# Shaping a nanobody against an LprI-like protein

The target is a lysozyme inhibitor LprI-like N-terminal domain-containing protein from Sphingomonadales.

Target sequence: MILLTLLLVGLQAPDCTNPITQSDMTRCEVVRFEAADRDMNRQWKLTLAAERTADRSPSGDGRPGYADQLLKAQRAWLAYRDEHCRSDGYRMRGGSAEPMLIAGCRAELTGQRTKQLAALAEDH

Starting nanobody, numbered sequentially along its chain: EVQLVESGGGLVQPGRSLTLSCAASGFTFDIPWMGWYRQAPGKQRELVAAIIGVSPEYADSVKGRFTISRDNAKNSIYLQMNSLRPEDTALYYCAAYDFDLRTLYWGQGTQVTVSS

The predicted pose of the binder on its target:
Amino acid sequence: MILLTLLLVGLQAPDCTNPITQSDMTRCEVVRFEAADRDMNRQWKLTLAAERTADRSPSGDGRPGYADQLLKAQRAWLAYRDEHCRSDGYRMRGGSAEPMLIAGCRAELTGQRTKQLAALAEDH
Amino acid sequence: EVQLVESGGGLVQPGRSLTLSCAASGFTFDIPWMGWYRQAPGKQRELVAAIIGVSPEYADSVKGRFTISRDNAKNSIYLQMNSLRPEDTALYYCAAYDFDLRTLYWGQGTQVTVSS
Repeated sequence: MILLTLLLVGLQAPDCTNPITQSDMTRCEVVRFEAADRDMNRQWKLTLAAERTADRSPSGDGRPGYADQLLKAQRAWLAYRDEHCRSDGYRMRGGSAEPMLIAGCRAELTGQRTKQLAALAEDH
Repeated sequence: EVQLVESGGGLVQPGRSLTLSCAASGFTFDIPWMGWYRQAPGKQRELVAAIIGVSPEYADSVKGRFTISRDNAKNSIYLQMNSLRPEDTALYYCAAYDFDLRTLYWGQGTQVTVSS
């Protein structure tokens, strides 16, 4: 008669309200980055589609279209994010906290990029 | 106001020992990560030792010679430095990381000079 509803056996997200080990602190930042990355990739698809729509009306000035130029910007931004966050991690260089700083930096910059991409997609 | 106050630096001969202390105040939560960094003139600041919760971590250059310890009731850490060498000469900084604010705090530093 007792219904056992505990069917899930798997990894649990760490308690990010009060982590007390380096492993948990680092995992919390990685999880935050992964969420920000999913949000950015969702926004990227919307923004790229908007720029491709803008490209249906060619400018005729010989410069790259909206989508091509946006793709160049995104590639440059990705390289910047990862190198800057390696540099930011050097605030705690040489220890197990360095990966935590890198992941947190990536999460923060990725959230900021999503806002920039959303602004580009909006009609002016 | 968050403060980290180091003490215990000085001039010592090679092979001697010294104990550094750092007291943290002004934090509203437990601070699991505290540690020591050092910076010699013309060099980059480098990790010496950290304690995360109860787990210590050491730079390779100080393992076996230095011991970090913690008094959680006082939010204080200590660095026992044994078998000091001239290359240990540096300004030693206490650091604390507040995970909730994602903020790294530094003390003003205490000078350790190891010279014959």

Every structure and binding effect here was computed rather than measured.

## The binder's CDR3 and CDR2 loops

The first step was D100->S in the binder's CDR3, and predicted affinity rose above that of the starting design. The aspartate had only grazed the target's T17, and the serine made no lasting contact. Elsewhere, the binder's P32 lost its packing against target M25. These contacts don't explain the gain, though shedding a charge with no partner may have helped. The S100 design became the baseline.

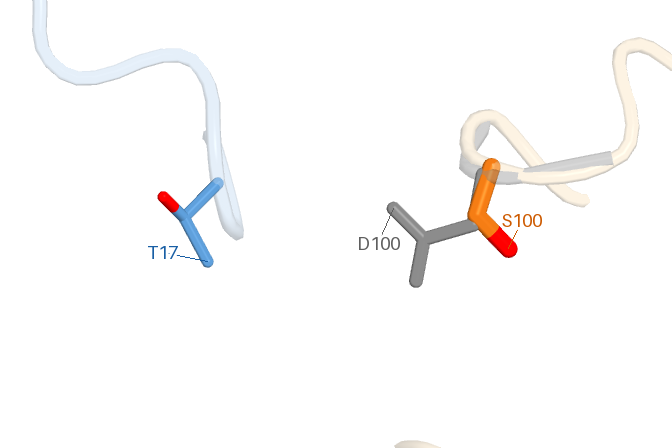
D100->S near target T17, with the old side chain in gray, the new one in orange and the target in blue. Each close-up shows one of several predicted models, with close polar atoms joined by dashes; a bond that most other predictions lack is treated as absent in the text.

Next door in CDR3, F99->M yielded a binder expected to grip the target far less firmly than the baseline. The phenylalanine had nestled against the target's P19, M25, C28, E29 and M100, a mostly nonpolar patch. With methionine, the binder could not be placed reliably on the target. Methionine is hydrophobic too, so the patch may depend on the broad, rigid face of a ring. F99 stayed.

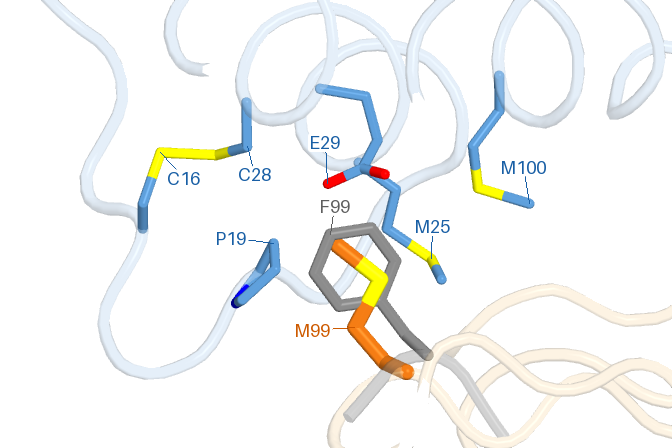
F99->M among target residues C16, P19, M25, C28, E29 and M100.

In CDR2, the predicted effect of G53->Y on binding was strongly unfavorable. The glycine had just brushed target I20, whereas the tyrosine packed against it and hydrogen-bonded to target N18. Meanwhile, the binder's P32 lost its own hold on I20. The bulky ring may have displaced a useful neighbor, or the loop may need the backbone freedom of glycine. The mutation was dropped despite its new contacts.

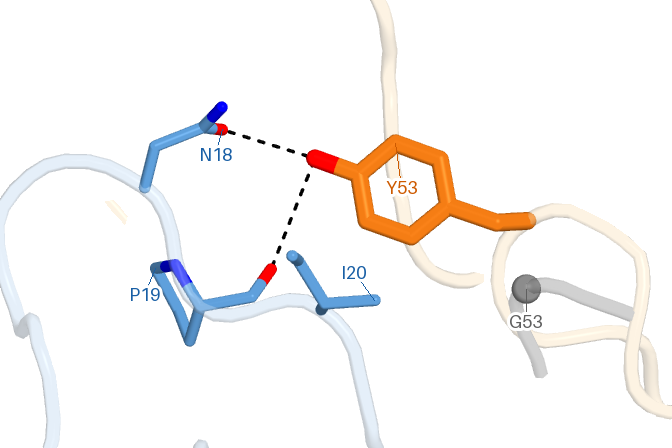
G53->Y beside target residues N18, P19 and I20.

Back in CDR3, F99->L greatly weakened modelled binding. The ring's contacts with the patch around target M25 and M100 gave way to a complex with no dependable arrangement. Leucine keeps the greasy character of phenylalanine but is smaller and branched. As with methionine, hydrophobicity alone seemed insufficient, and the baseline kept its phenylalanine.

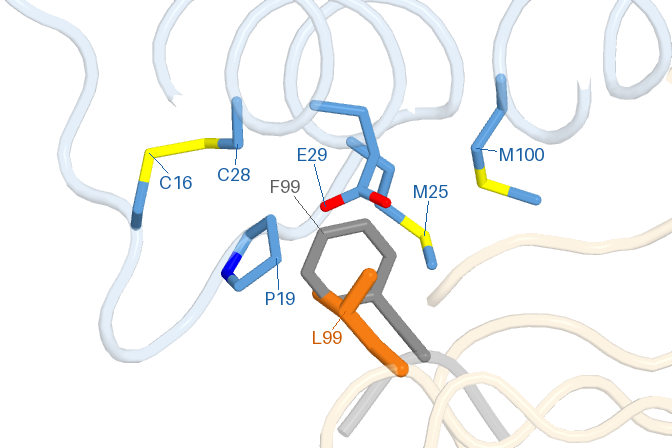
F99->L with the target's C16, P19, M25, C28, E29 and M100.

## The flank of CDR3

With L104->F, toward the end of CDR3, computed affinity sank far below the baseline. The leucine had rested against the target's R91 and M92. Phenylalanine kept those partners and also reached target L101, so the contacts alone don't account for the loss. One possibility is that the larger, flatter side chain fitted awkwardly in a space suited to leucine. L104 was retained.

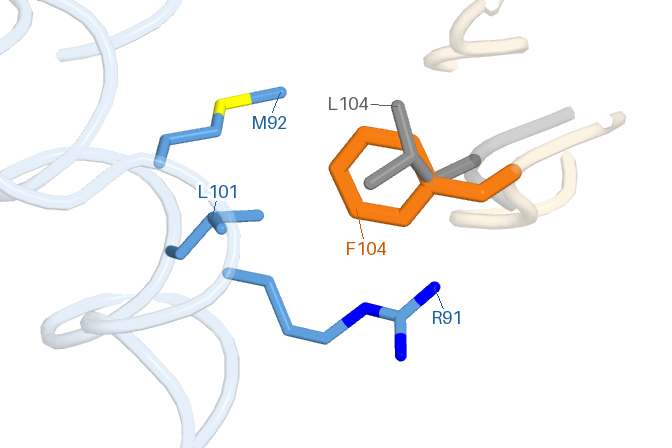
L104->F next to target residues R91, M92 and L101.

The CDR3 mutation R102->N gave a binder predicted to hold the target much more loosely. Arginine had formed a salt bridge with target E29 and leaned against target R32, despite their shared positive charge. The asparagine variant had no trustworthy bound position. Being short and neutral, asparagine cannot reproduce the salt bridge, whose loss probably outweighed any relief from repulsion. The baseline was unchanged.

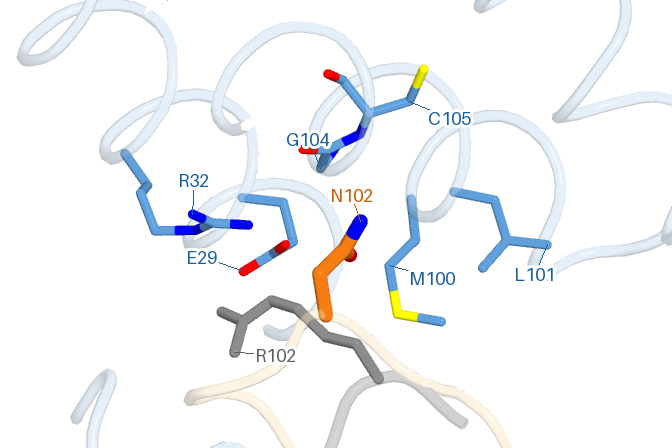
R102->N with target residues E29, R32, M100, L101, G104 and C105.

## CDR1 and the CDR3 flank

W33->N, in CDR1, had an unfavorable effect on predicted binding. The tryptophan had packed against target M92, while asparagine instead hydrogen-bonded to target Q22. Other packing disappeared too: binder P32 with target I20, binder Y97 with target M92, and binder R102 with target R32. A small polar group apparently could not replace a large ring that may also have steadied its neighbors, and W33 remained.

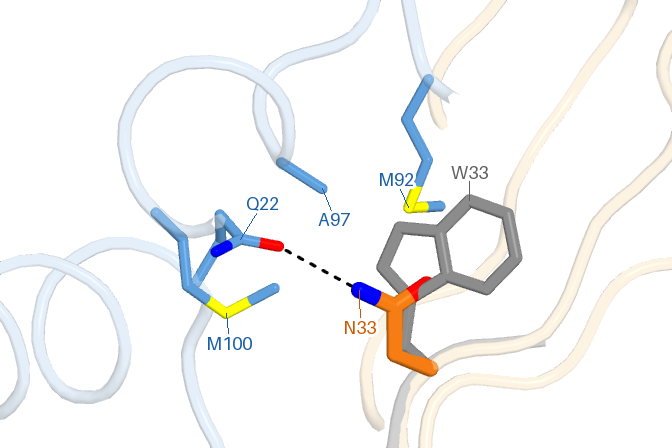
W33->N near the target's Q22, M92, A97 and M100.

The next step, R102->D in CDR3, sharply weakened computed binding. Arginine's salt bridge to target E29 was gone, and no convincing complex emerged. A negative side chain might look like a good match for the target's nearby R32, but aspartate is short and carries the same charge as E29. The result suggested that E29 was the partner that mattered, and the arginine was kept.

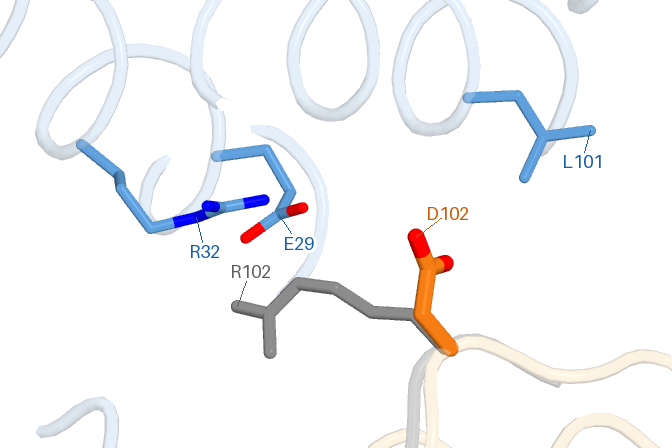
R102->D, laid onto the earlier design's pose, with target residues E29, R32 and L101.

The P32->V variant, altered in CDR1, climbed above the baseline in predicted affinity. Proline had been touching target I20, and valine packed against both I20 and M25. The binder's I52 lost its packing with target T21, as did binder R102 with target R32. Valine's small, branched side chain plausibly suited this nonpolar spot, and replacing proline may also have relaxed the loop. V32 joined S100 in the new baseline.

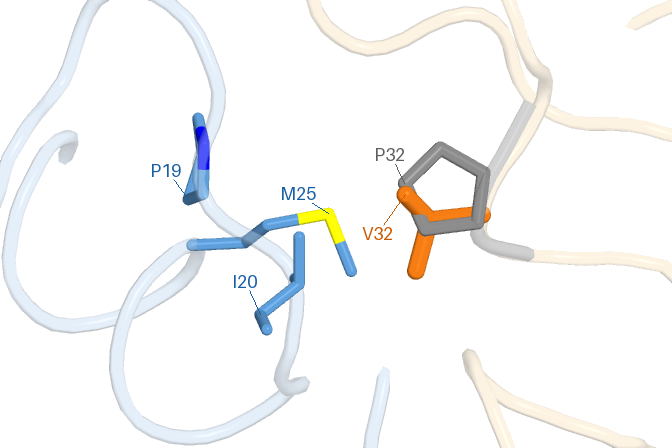
P32->V beside target residues P19, I20 and M25.

In CDR3, L104->Y produced a binder with a far weaker modelled grip than this baseline. Leucine had contacted the target's R91 and M92, but tyrosine kept only R91, while binder R102 settled back against target R32. Losing M92 may have hurt, yet phenylalanine had preserved that contact and also fared badly. Aromatic bulk was therefore the likelier common problem, and the leucine stayed.

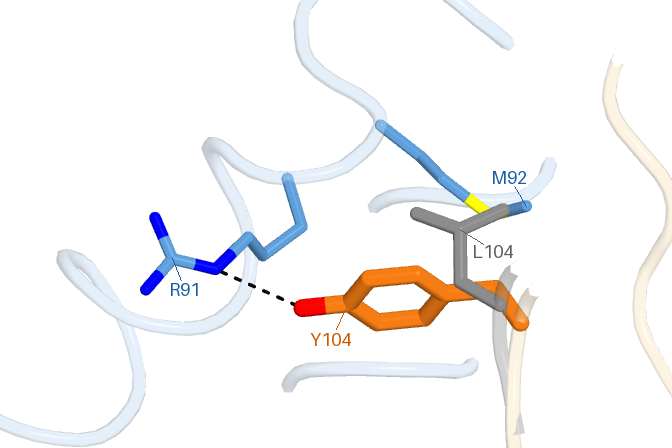
L104->Y alongside the target's R91 and M92.

For W33->Y in CDR1, the computed effect on binding was unfavorable. Tyrosine touched target M92 and A97, just as tryptophan did in the baseline, so the differences lay elsewhere. Binder I52 gained packing with target T21, and binder R102 with target E29 and R32. However, binder E57 came away from target G95, and binder Y97 from target M92. That last contact had also vanished with asparagine at position 33, hinting that tryptophan helped organize the packing around M92. The mutation was set aside.

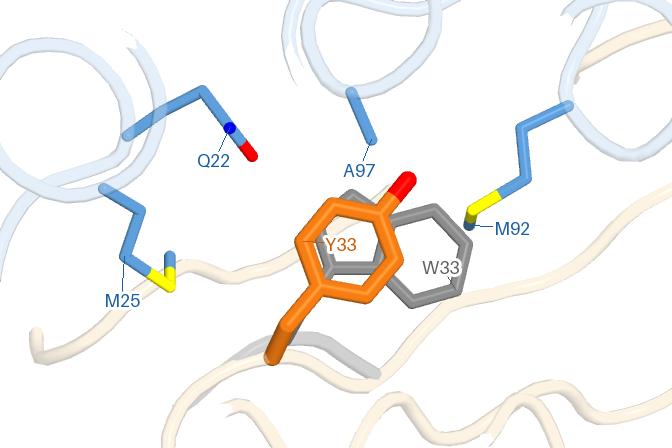
W33->Y among target residues Q22, M25, A97 and M92.

## CDR2 and the target loop around S96

E57->D, in CDR2, was predicted to weaken binding severely. Glutamate had packed against the target's G95 and S96 and hydrogen-bonded to the backbone and side chain of S96. Aspartate preserved the hydrogen bonding but lost the packing. The two acids differ by a single methylene group, so the extra length probably let glutamate lie against the loop while bonding at a comfortable distance. E57 was retained.

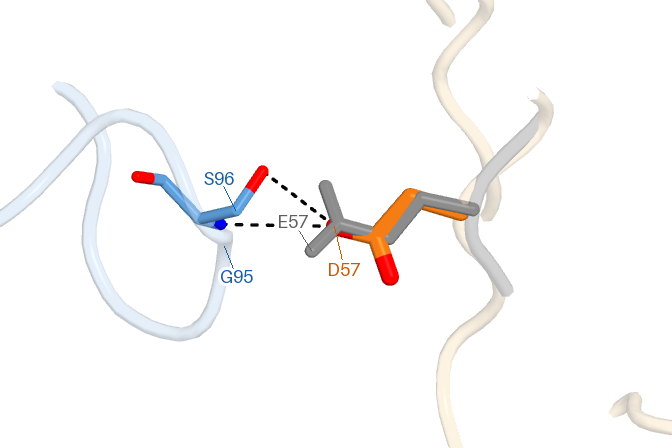
E57->D next to target residues G95 and S96.

## CDR3 against the target's helices

After Y97->T in CDR3, expected affinity fell far below the baseline. The tyrosine had lain across the target's M92, M100 and L101, a cluster of hydrophobic side chains well suited to an aromatic ring. The threonine variant's placement was too uncertain to interpret. Threonine also has a hydroxyl group, but it presumably lacked the reach to cover this surface. The baseline kept Y97.

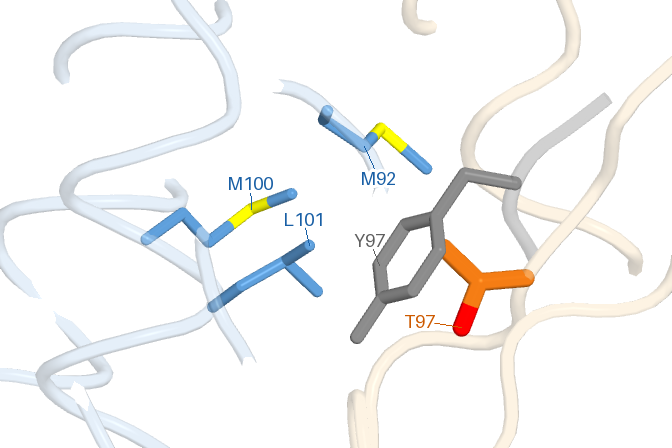
Y97->T with the target's M92, M100 and L101.

Further along CDR3, R102->H yielded a binder predicted to cling much less tightly. Histidine still reached target E29, but through a hydrogen bond in place of arginine's salt bridge. The close approach of like charges at target R32 was gone as well. Because histidine is mostly uncharged at neutral pH, this suggested that simply touching E29 was no substitute for pairing with its charge. The mutation was not carried forward.

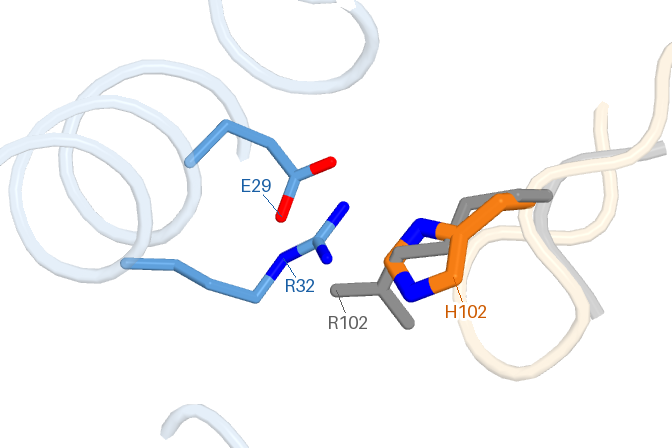
R102->H near target residues E29 and R32.

At the same position, the modelled effect of R102->Y was heavily unfavorable. Where arginine had paired with target E29, tyrosine left the binder without a well-defined docking position. A tyrosine ring can stack against an arginine such as target R32, and its hydroxyl can bond to a glutamate. Like the other replacements here, though, it lacked a full positive charge, which may have been decisive. R102 stayed.

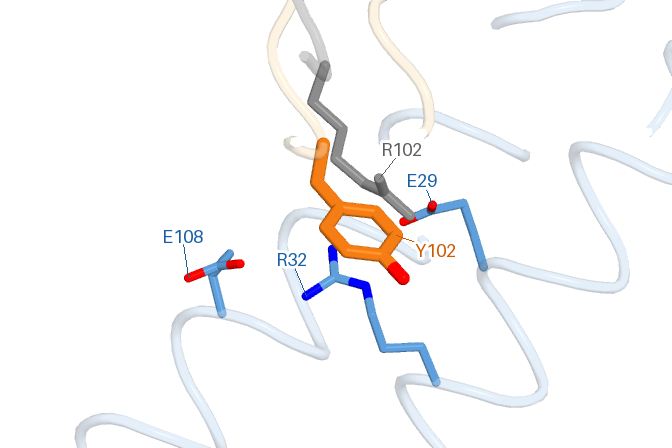
R102->Y with target residues E29, R32 and E108.

Y97->V, also in CDR3, cut predicted binding drastically. The tyrosine's packing across target M92, M100 and L101 was replaced by no reliable binding geometry. Valine resembles threonine in shape but is entirely nonpolar, so their similar outcomes pointed to the missing ring more than to polarity. The tyrosine was kept.

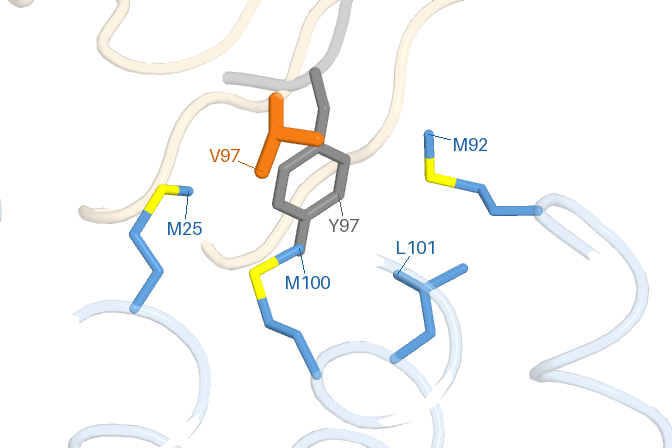
Y97->V among the target's M25, M92, M100 and L101.

With F99->I in CDR3, computed affinity dropped far beneath the baseline. Phenylalanine had been packing against target P19, M25, E29 and M100, whereas isoleucine reached only P19 and M25. Binder E57 also lost its packing with target S96. Renewed contacts of binder I52 with target T21 and binder R102 with target R32 did not compensate. Together with the methionine and leucine results, this implied that spanning the patch took a ring, and F99 remained.

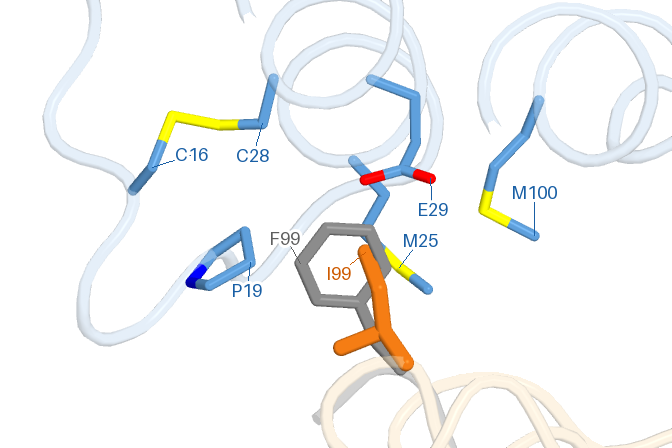
F99->I surrounded by target residues C16, P19, M25, C28, E29 and M100.

## The interface as a whole

The best design overall carried D100->S and P32->V, and it was predicted to bind far better than the starting nanobody, with a confidently modelled interface.

Final sequence: EVQLVESGGGLVQPGRSLTLSCAASGFTFDIVWMGWYRQAPGKQRELVAAIIGVSPEYADSVKGRFTISRDNAKNSIYLQMNSLRPEDTALYYCAAYDFSLRTLYWGQGTQVTVSS

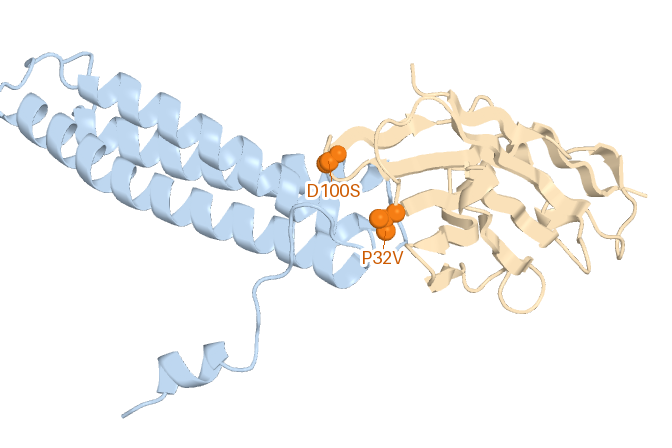
The whole final complex, with the target in pale blue, the binder in pale orange and the side chains that differ from the start as orange spheres.

The predictions favor a binder that covers this target's methionine-rich surface with aromatic rings. Binder F99 spans target P19, M25, E29 and M100, binder Y97 covers target M92, M100 and L101, and binder W33 meets target M92 and A97. Non-aromatic replacements at 97 and 99 were very costly, and even tyrosine fell short at 33. The binder's framework Y37 and CDR2 I52 touch target M92 and Q22 respectively, but neither was varied.

Around those rings, the predictions favor long, charged side chains: arginine at binder position 102 to pair with target E29, and glutamate at 57 to both pack against and hydrogen-bond to the target loop at S96. Aliphatic residues suit two other binder positions, with valine at 32 against target I20 and M25, and leucine at 104 against target R91 and M92. At binder position 100, a small neutral serine is preferred to aspartate.

The modelled results argue against shrinking the binder's rings, removing the positive charge at 102, shortening the acid at 57, or putting aromatic bulk at 53 or 104, even when that bulk creates new contacts.